Designing a helical minibinder against a DUF1127 protein

An arginine stands at the end of a largely hydrophobic helical face on the target, a DUF1127 domain-containing protein from Rhodobacterales. Its side chain offers a binder both a positive charge and a long stem to pack against.

Target sequence: MAYLATRHAPSLSFAERLGEMKSHLTAAIKARRVYQRTFDELNSLSDRELADLGIARSNLRNIALEAAYGRYA

The starting binder, 84 residues long: MSEEEVIRAAKEAVERFRRRGMRESGLSGEERREAEELVDEILKLIEENELAAYIALIIARGGKPPDRRQIARLSARISEREAQ

The two are predicted to dock like this:
């Protein structure tokens, strides 16, 4: 759908290149915070509580990755 | 690479990226100030987050910004190491 690579024309200023770098960092940090929050919340549940939800403790990382990044992980 | 090693490498790469960009751009006083502020913000993000350090290292060395799948793989590797 979007092809952001074509937006990096040779005319970008150095400040604009730094802004783009910062944007990528902040987006990644936000997504990782979703991962960490989701994992911590589920990991704080007892084995019985996880079983009631139909969740295996061994699958928590995959669930948190899907929440943060979608099915690309 | 350990977390400290990645952060150090990313900071070094961003500093080289800054030096090259400042040299090649011929920035005015205002533009230079804006660029320096952005560099400071980027360095702080790198120090606070190992994933940000990886991404900054790739971009500062001239690589393409990693896509969502690549970011997820990096994030999973960090989480795997943290579990050990």
């Amino acid at each position: 759908m979007a092809y952001l690579a074509t937006r990096h024309a040779p005319s970008l200023s150095f400040a604009e290149r730094l802004g783009e770098m910062k944007s990528h960092l902040t987006a990644a940090i936000k997504a990782r915070r979703v991962y960490q929050r989701t994992f911590d919340e589920l990991n704080s549940l007892s084995d019985r509580e996880l079983a009631d939800l139909g969740i295996a403790r061994s699958n928590l990382r995959n669930i948190a990755l899907e929440a943060a990044y979608g099915r690309y992980a | 690479m350990s977390e400290e090693e990645v952060i150090r490498a990313a900071k070094e790469a961003v500093e080289r990226f800054r030096r090259r960009g400042m040299r090649e751009s011929g920035l005015s006083g205002e533009e230079r100030r804006e660029a320096e502020e952005l560099v400071d913000e980027i360095l702080k993000l790198i120090e606070e987050n190992e994933l940000a350090a990886y991404i900054a290292l790739i971009i500062a060395r001239g690589g393409k910004p990693p896509d969502r799948r690549q970011i997820a793989r990096l994030s999973a590797r960090i989480s795997e190491r943290e579990a050990q």

That arginine is R32. The binder's first three helices cover the target's face from F14 to R32, while its fourth lies against R32, Y35, L65 and Y69. All structures and binding changes described here are computed predictions, not measurements. Each round mutates the reference, meaning the best design so far, and is compared with it. Mutations are always in the binder.

Round 1. S75→T alters a helix 4 serine that hydrogen-bonds to the target's R32 and Y69 and packs against the latter. For this variant, binding probably persists unchanged. Threonine keeps the bond to Y69 and adds packing with Y35 and L65, but R32 loses its contacts with binder positions 75, 78 and 79. The gains and losses may cancel, and serine stays.

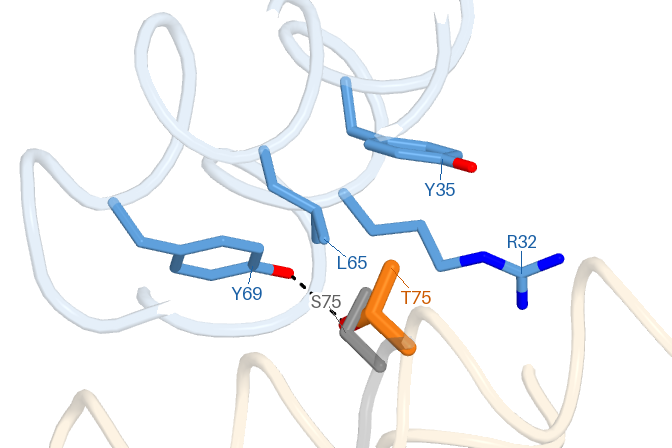
S75→T near the target's R32, Y35, L65 and Y69, with the old side chain gray, the new one orange and target residues blue. The close-ups each come from a single predicted structure, whose polar contacts are dashed; the text goes by what most predictions agree on, which may be fewer bonds.

Round 2. I71→L changes a helix 4 residue that rests on the target's Y69. If this mutation is made, binding is likely to be comparable. Leucine meets the same ring, and the binder's I42 picks up the target's L25. Either isomer seems to supply enough nonpolar surface, and the reference is unchanged.

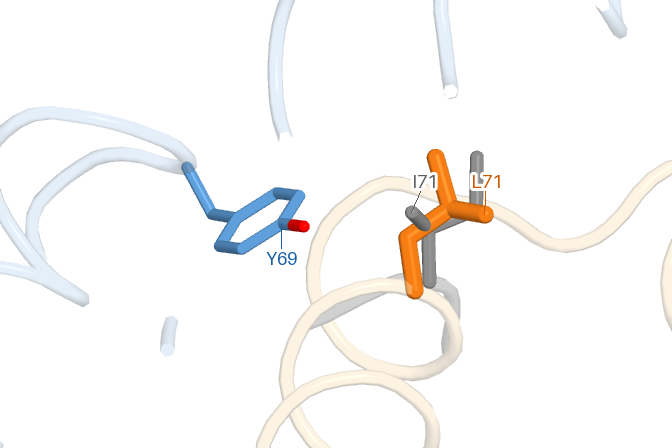
I71→L with the target's Y69.

Round 3. I71→V shortens the same side chain beside the target's Y69. No effect on affinity is expected. Valine still reaches the tyrosine, and the contact between binder I42 and target L25 appears again. Position 71 apparently tolerates aliphatic residues of different shapes; isoleucine remains.

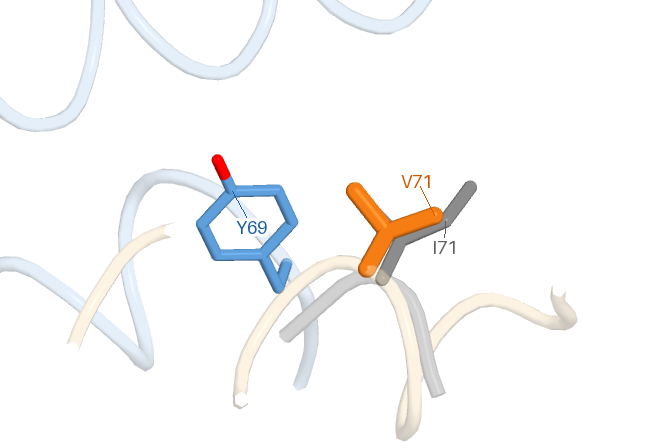
I71→V beside the target's Y69.

Round 4. M22→F replaces a helix 1 methionine that packs against the target's F14. Predicted binding after the mutation is on par with that of the reference. The new ring also lies against F14, so an aromatic partner seems to offer nothing beyond what methionine provides. The mutation is not kept.

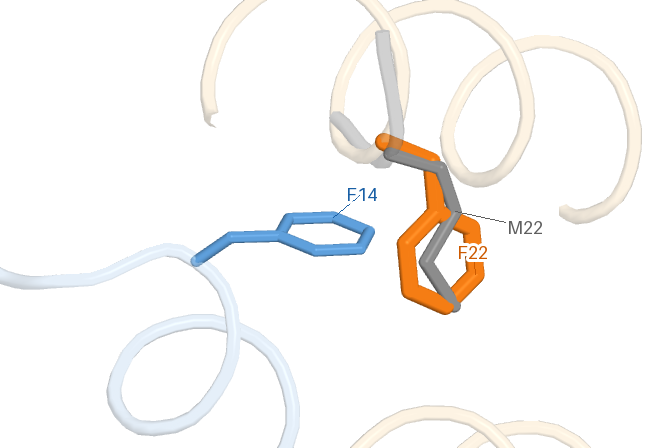
M22→F and the target's F14.

Round 5. The binder is next modified through E82→F, at a helix 4 glutamate that forms a salt bridge with the target's R32. Its predicted affinity falls. Phenylalanine finds no lasting contact with the target, so the likely cause is a charge pair surrendered with nothing in return. Glutamate is retained.

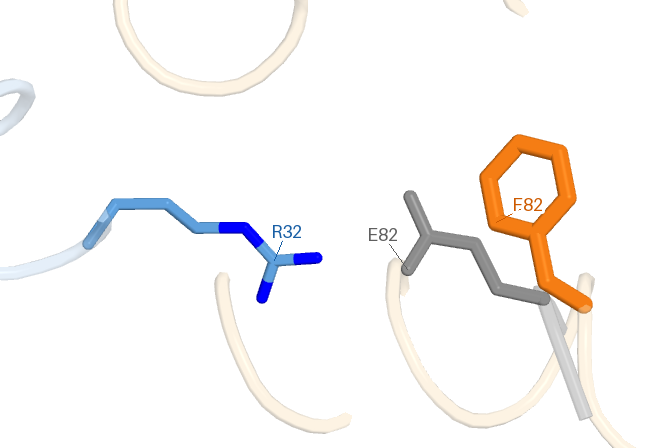
E82→F with the target's R32.

Round 6. S79→A and E82→D are made together in helix 4. The serine hydrogen-bonds to the target's R32 and packs on Y35, while the glutamate pairs with R32. The combination likely disfavors complex formation and is dropped. Aspartate preserves the salt bridge and alanine still touches Y35, but the hydrogen bond goes. So does packing by binder L51 and I78 on R32, and by binder R68 on the target's Y69. The shorter side chains may hold this region less well, though their effects cannot be separated.

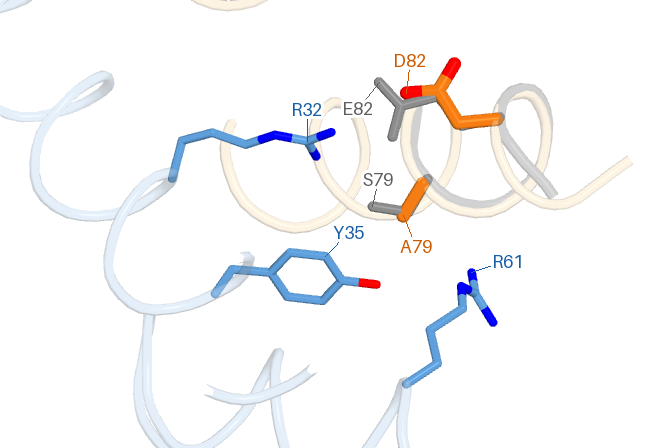
S79→A and E82→D with the target's R32, Y35 and R61.

Round 7. I42→Y places an aromatic ring in helix 2, where isoleucine sits among the target's L18, M21 and K22. For this variant, binding probably deteriorates sharply. Tyrosine keeps those neighbors, reaches L25 and hydrogen-bonds to the target backbone at L18 and K22. However, binder L38 and V39 lose hold of L18, and contacts shift around the target's F14. The ring seems too bulky for a closely fitted site, and it is rejected.

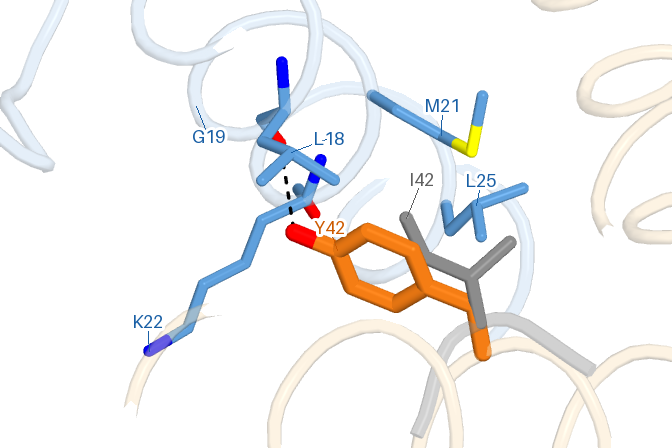
I42→Y among the target's L18, G19, M21, K22 and L25.

Round 8. S25→F enlarges a helix 1 residue that only grazes the target's F14. If this mutation is made, binding is likely to be much the same. Phenylalanine packs against the target's F14 and R17, but binder M22 and F17 lose their respective contacts with those residues. The ring appears to take over existing packing, and the reference stands.

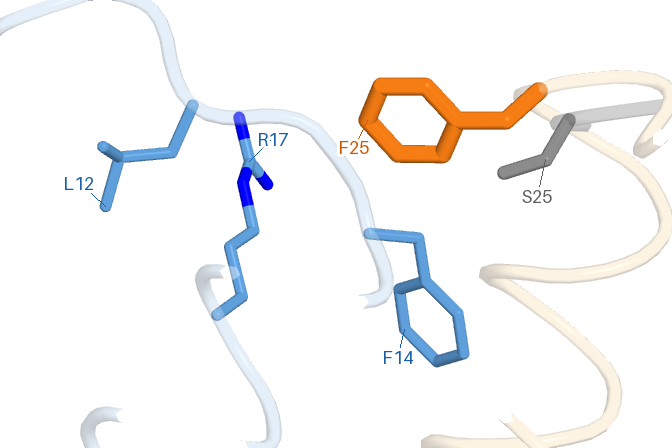
S25→F near the target's L12, F14 and R17.

Round 9. N49→D puts a negative charge in the loop between helices 2 and 3, where asparagine packs on the target's I29. The expected effect on affinity is beneficial. Aspartate, almost identical in shape, keeps that packing and forms a salt bridge with the target's R32. The charge pair plausibly outweighs the hydrogen bonds that binder S75 no longer makes to R32. This variant becomes the reference.

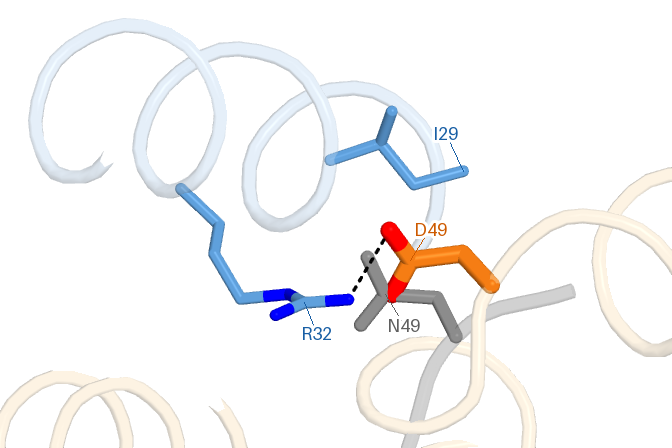
N49→D with the target's I29 and R32.

Round 10. R18→M in helix 1 accompanies E50→D in helix 3. The original residues make only glancing contact with the target's F14 and R32, respectively. Predicted binding after these mutations is far worse than that of the reference. Methionine packs on F14 and aspartate forms a salt bridge with R32, while binder S79 loses its hydrogen bond to that arginine. These contacts do not explain so large a decline, and neither mutation can be singled out. Both are discarded.

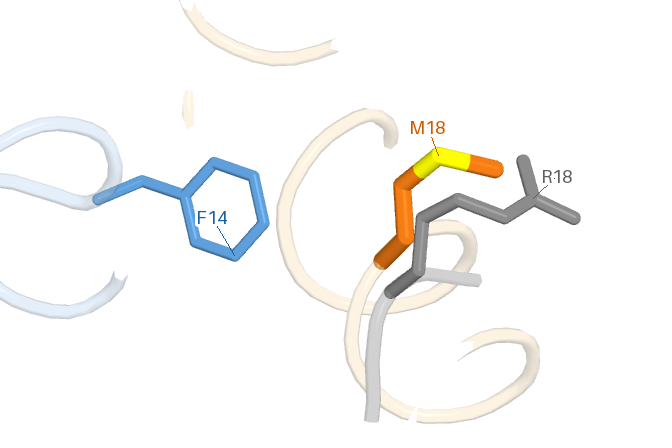
R18→M beside the target's F14.

Round 11. Through I42→S, the binder exchanges the isoleucine lying against the target's L18, M21 and K22 for a small polar residue. Its predicted affinity falls steeply. Serine scarcely reaches the target, probably leaving a gap in the hydrophobic center of the interface. Taken with round 7, this suggests that position 42 needs a nonpolar side chain of intermediate size. Isoleucine stays.

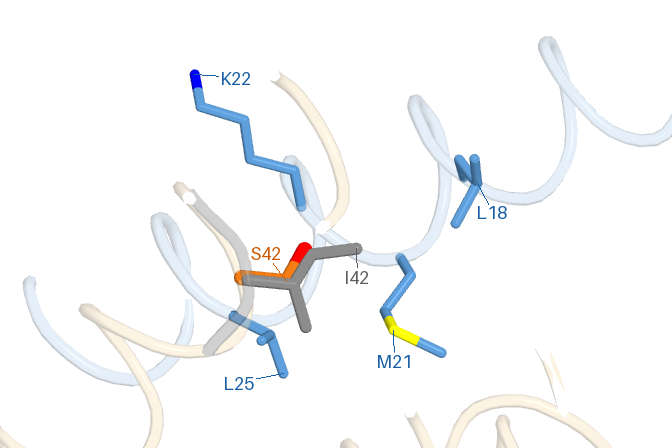
I42→S among the target's L18, M21, K22 and L25.

Round 12. G21→W and M22→V alter adjacent helix 1 residues, a glycine that brushes the target's F14 and a methionine that packs against it. The pair likely disfavors complex formation. Tryptophan now contacts F14, whereas valine has no steady target partner. Valine may be too short to do what methionine and phenylalanine both do, or tryptophan may be awkwardly large. Neither is carried forward.

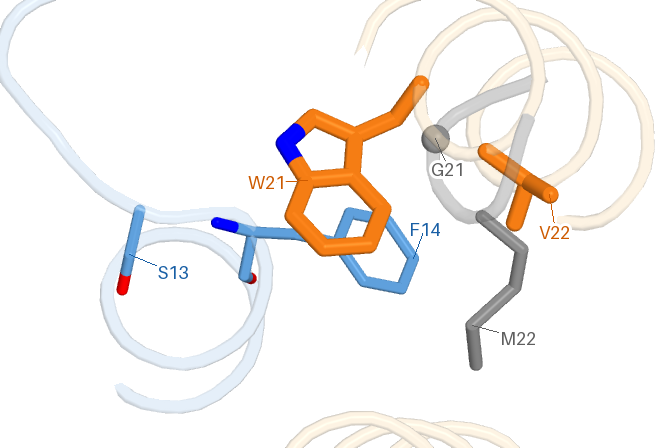
G21→W and M22→V with the target's S13 and F14.

Round 13. L45→V trims a helix 2 leucine that spans the target's L25, T26 and I29 in the current reference. For this variant, binding probably deteriorates greatly. Valine reaches only L25, and binder S79 loses its hydrogen bond to the target's R32. The extra length of leucine seems necessary to cover this stretch of helix, and it is retained.

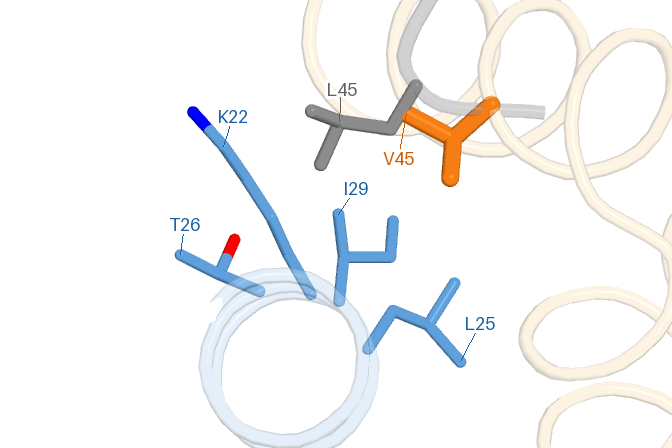
L45→V facing the target's K22, L25, T26 and I29.

Round 14. S75→T returns, now with D49 present in the binder. Here the serine packs on the target's R32 and Y69 and hydrogen-bonds only to Y69. If the mutation is made, binding is likely to be better. Threonine keeps these contacts and adds the target's Y35. Binder A76 regains the target's L65, and binder S79 moves its hydrogen bond from R32 to Y35. Unlike in round 1, position 75 has no hydrogen bonds to R32 to forfeit, which may let the added methyl group pay off. T75 joins the reference.

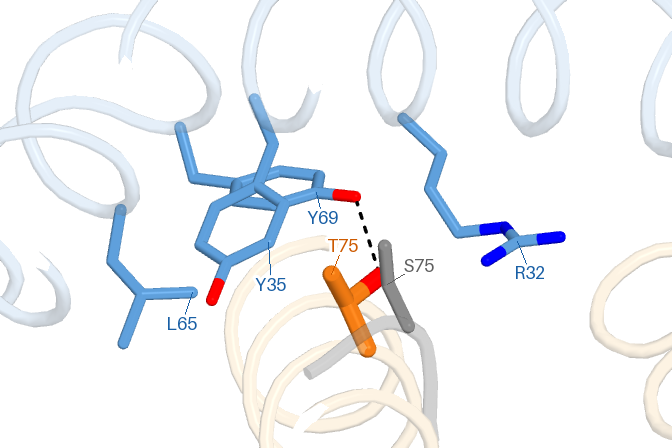
S75→T among the target's R32, Y35, L65 and Y69.

Round 15. L38→I in helix 2 is combined with E50→L in helix 3. The original leucine covers the target's A15, L18 and G19, while the glutamate hardly touches R32. The expected effect on affinity is detrimental. Isoleucine gives up A15 for K22, and L50 remains marginal to the interface. Altered branching at 38 or the loss of an acid near R32 could be responsible, and both mutations are set aside.

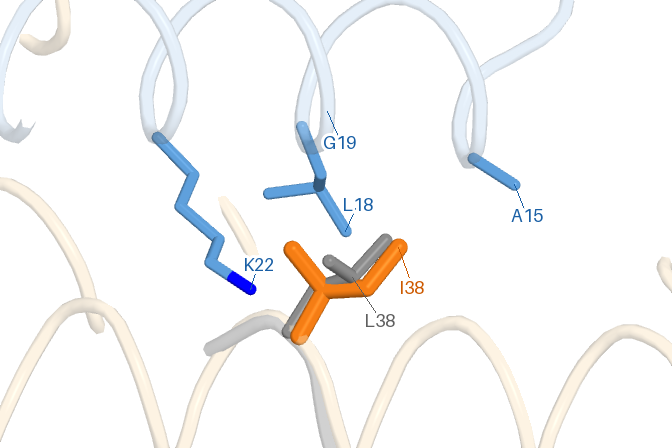
L38→I with the target's A15, L18, G19 and K22.

Round 16. I55→T in helix 3 is paired with I71→L in helix 4. The isoleucines pack against the target's L25 and Y69, respectively. Predicted binding after these mutations is better than that of the reference. Threonine keeps L25 and also meets the target's H24, while leucine stays on Y69. A smaller, partly polar residue may suit the histidine's surroundings. The neutral result for I71→L in round 2 hints that threonine matters more, but that was a different background, and I55→T is never tested alone. Both enter the reference.

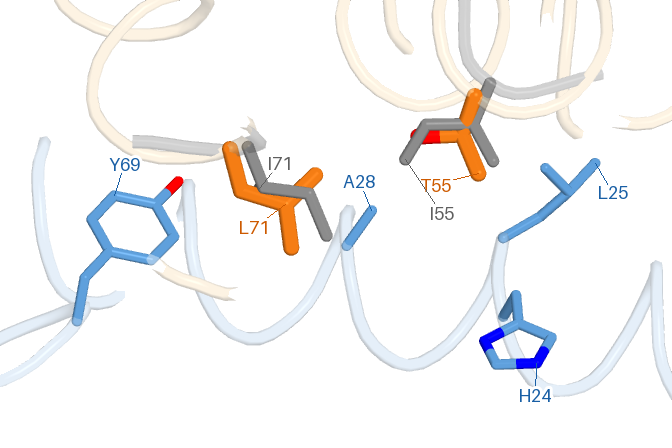
I55→T and I71→L with the target's H24, L25, A28 and Y69.

Round 17. I78→V shortens a helix 4 residue that by now only skims the target's R32. With this modification, the binder's predicted affinity falls. Valine is just as peripheral. Binder E82 regains a salt bridge with R32, and the distant binder L38 loses the target's A15. The contacts give no clear reason for the decline, and isoleucine stays.

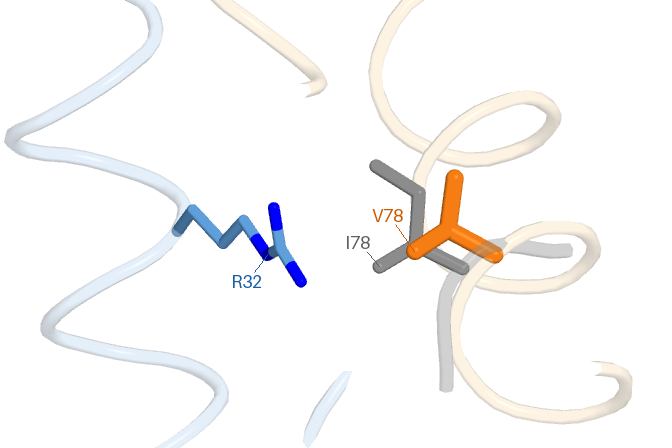
I78→V near the target's R32.

Round 18. G21→A in helix 1 comes with E80→I in helix 4. The original residues lie just within reach of the target's F14 and R61, respectively. The pair likely leaves complex formation unaffected. Alanine packs on F14 and isoleucine on R61, while binder F17 loses the target's M21. Extra contact at the rim appears to bring no net benefit, and the reference is kept.

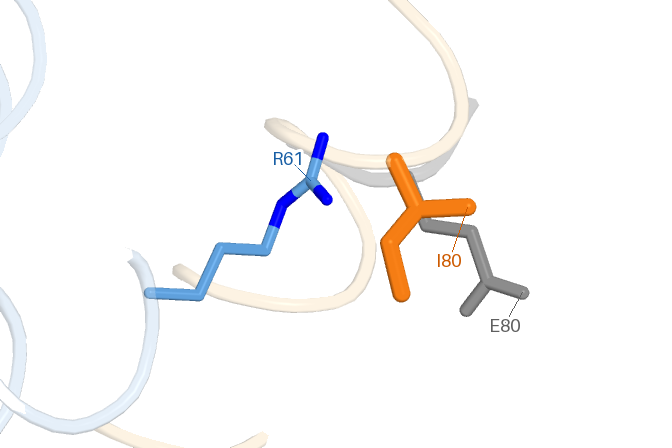
E80→I beside the target's R61.

The best design is the one from round 16, carrying N49→D, I55→T, I71→L and S75→T. It is predicted to bind far better than the starting design, and its interface is modelled with confidence.

Final sequence: MSEEEVIRAAKEAVERFRRRGMRESGLSGEERREAEELVDEILKLIEEDELAAYTALIIARGGKPPDRRQLARLTARISEREAQ

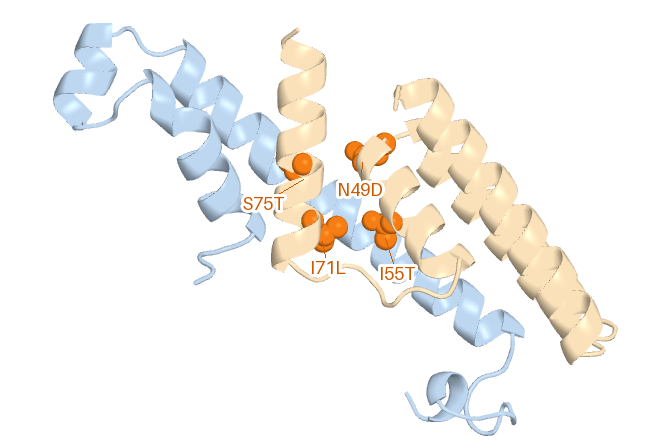
The final complex, with the target pale blue, the binder pale orange and side chains that differ from the start as orange spheres.

The predictions favor, above all, a close aliphatic fit along the target's L18, M21, L25 and I29. Binder I42 and L45 carry this region, flanked by L38, V39, A52, A56 and I59. Position 42 wants a medium-sized nonpolar side chain, and position 45 wants the reach of leucine. Threonine suits position 55, beside the target's H24. At the target's F14, binder F17 and A35 provide packing, along with methionine or phenylalanine at position 22.

Around the target's R32, the predictions favor aspartate at binder position 49. With that in place, threonine at 75 fits among the target's R32, Y35, L65 and Y69, and binder S79 hydrogen-bonds to Y35. Position 71 accepts isoleucine, leucine or valine against Y69. Binder I78 and E82 are best left alone, although neither makes a firm contact in the final model.

The changes to avoid, on these predictions, are a bulky ring or a small polar residue at 42, a shorter side chain at 45 or 78, and phenylalanine in place of the acid at 82. Both pairs that replace binder E50 also fare badly, so that position deserves caution. Additional hydrophobic contact around the target's F14 shows no predicted advantage in any variant tried.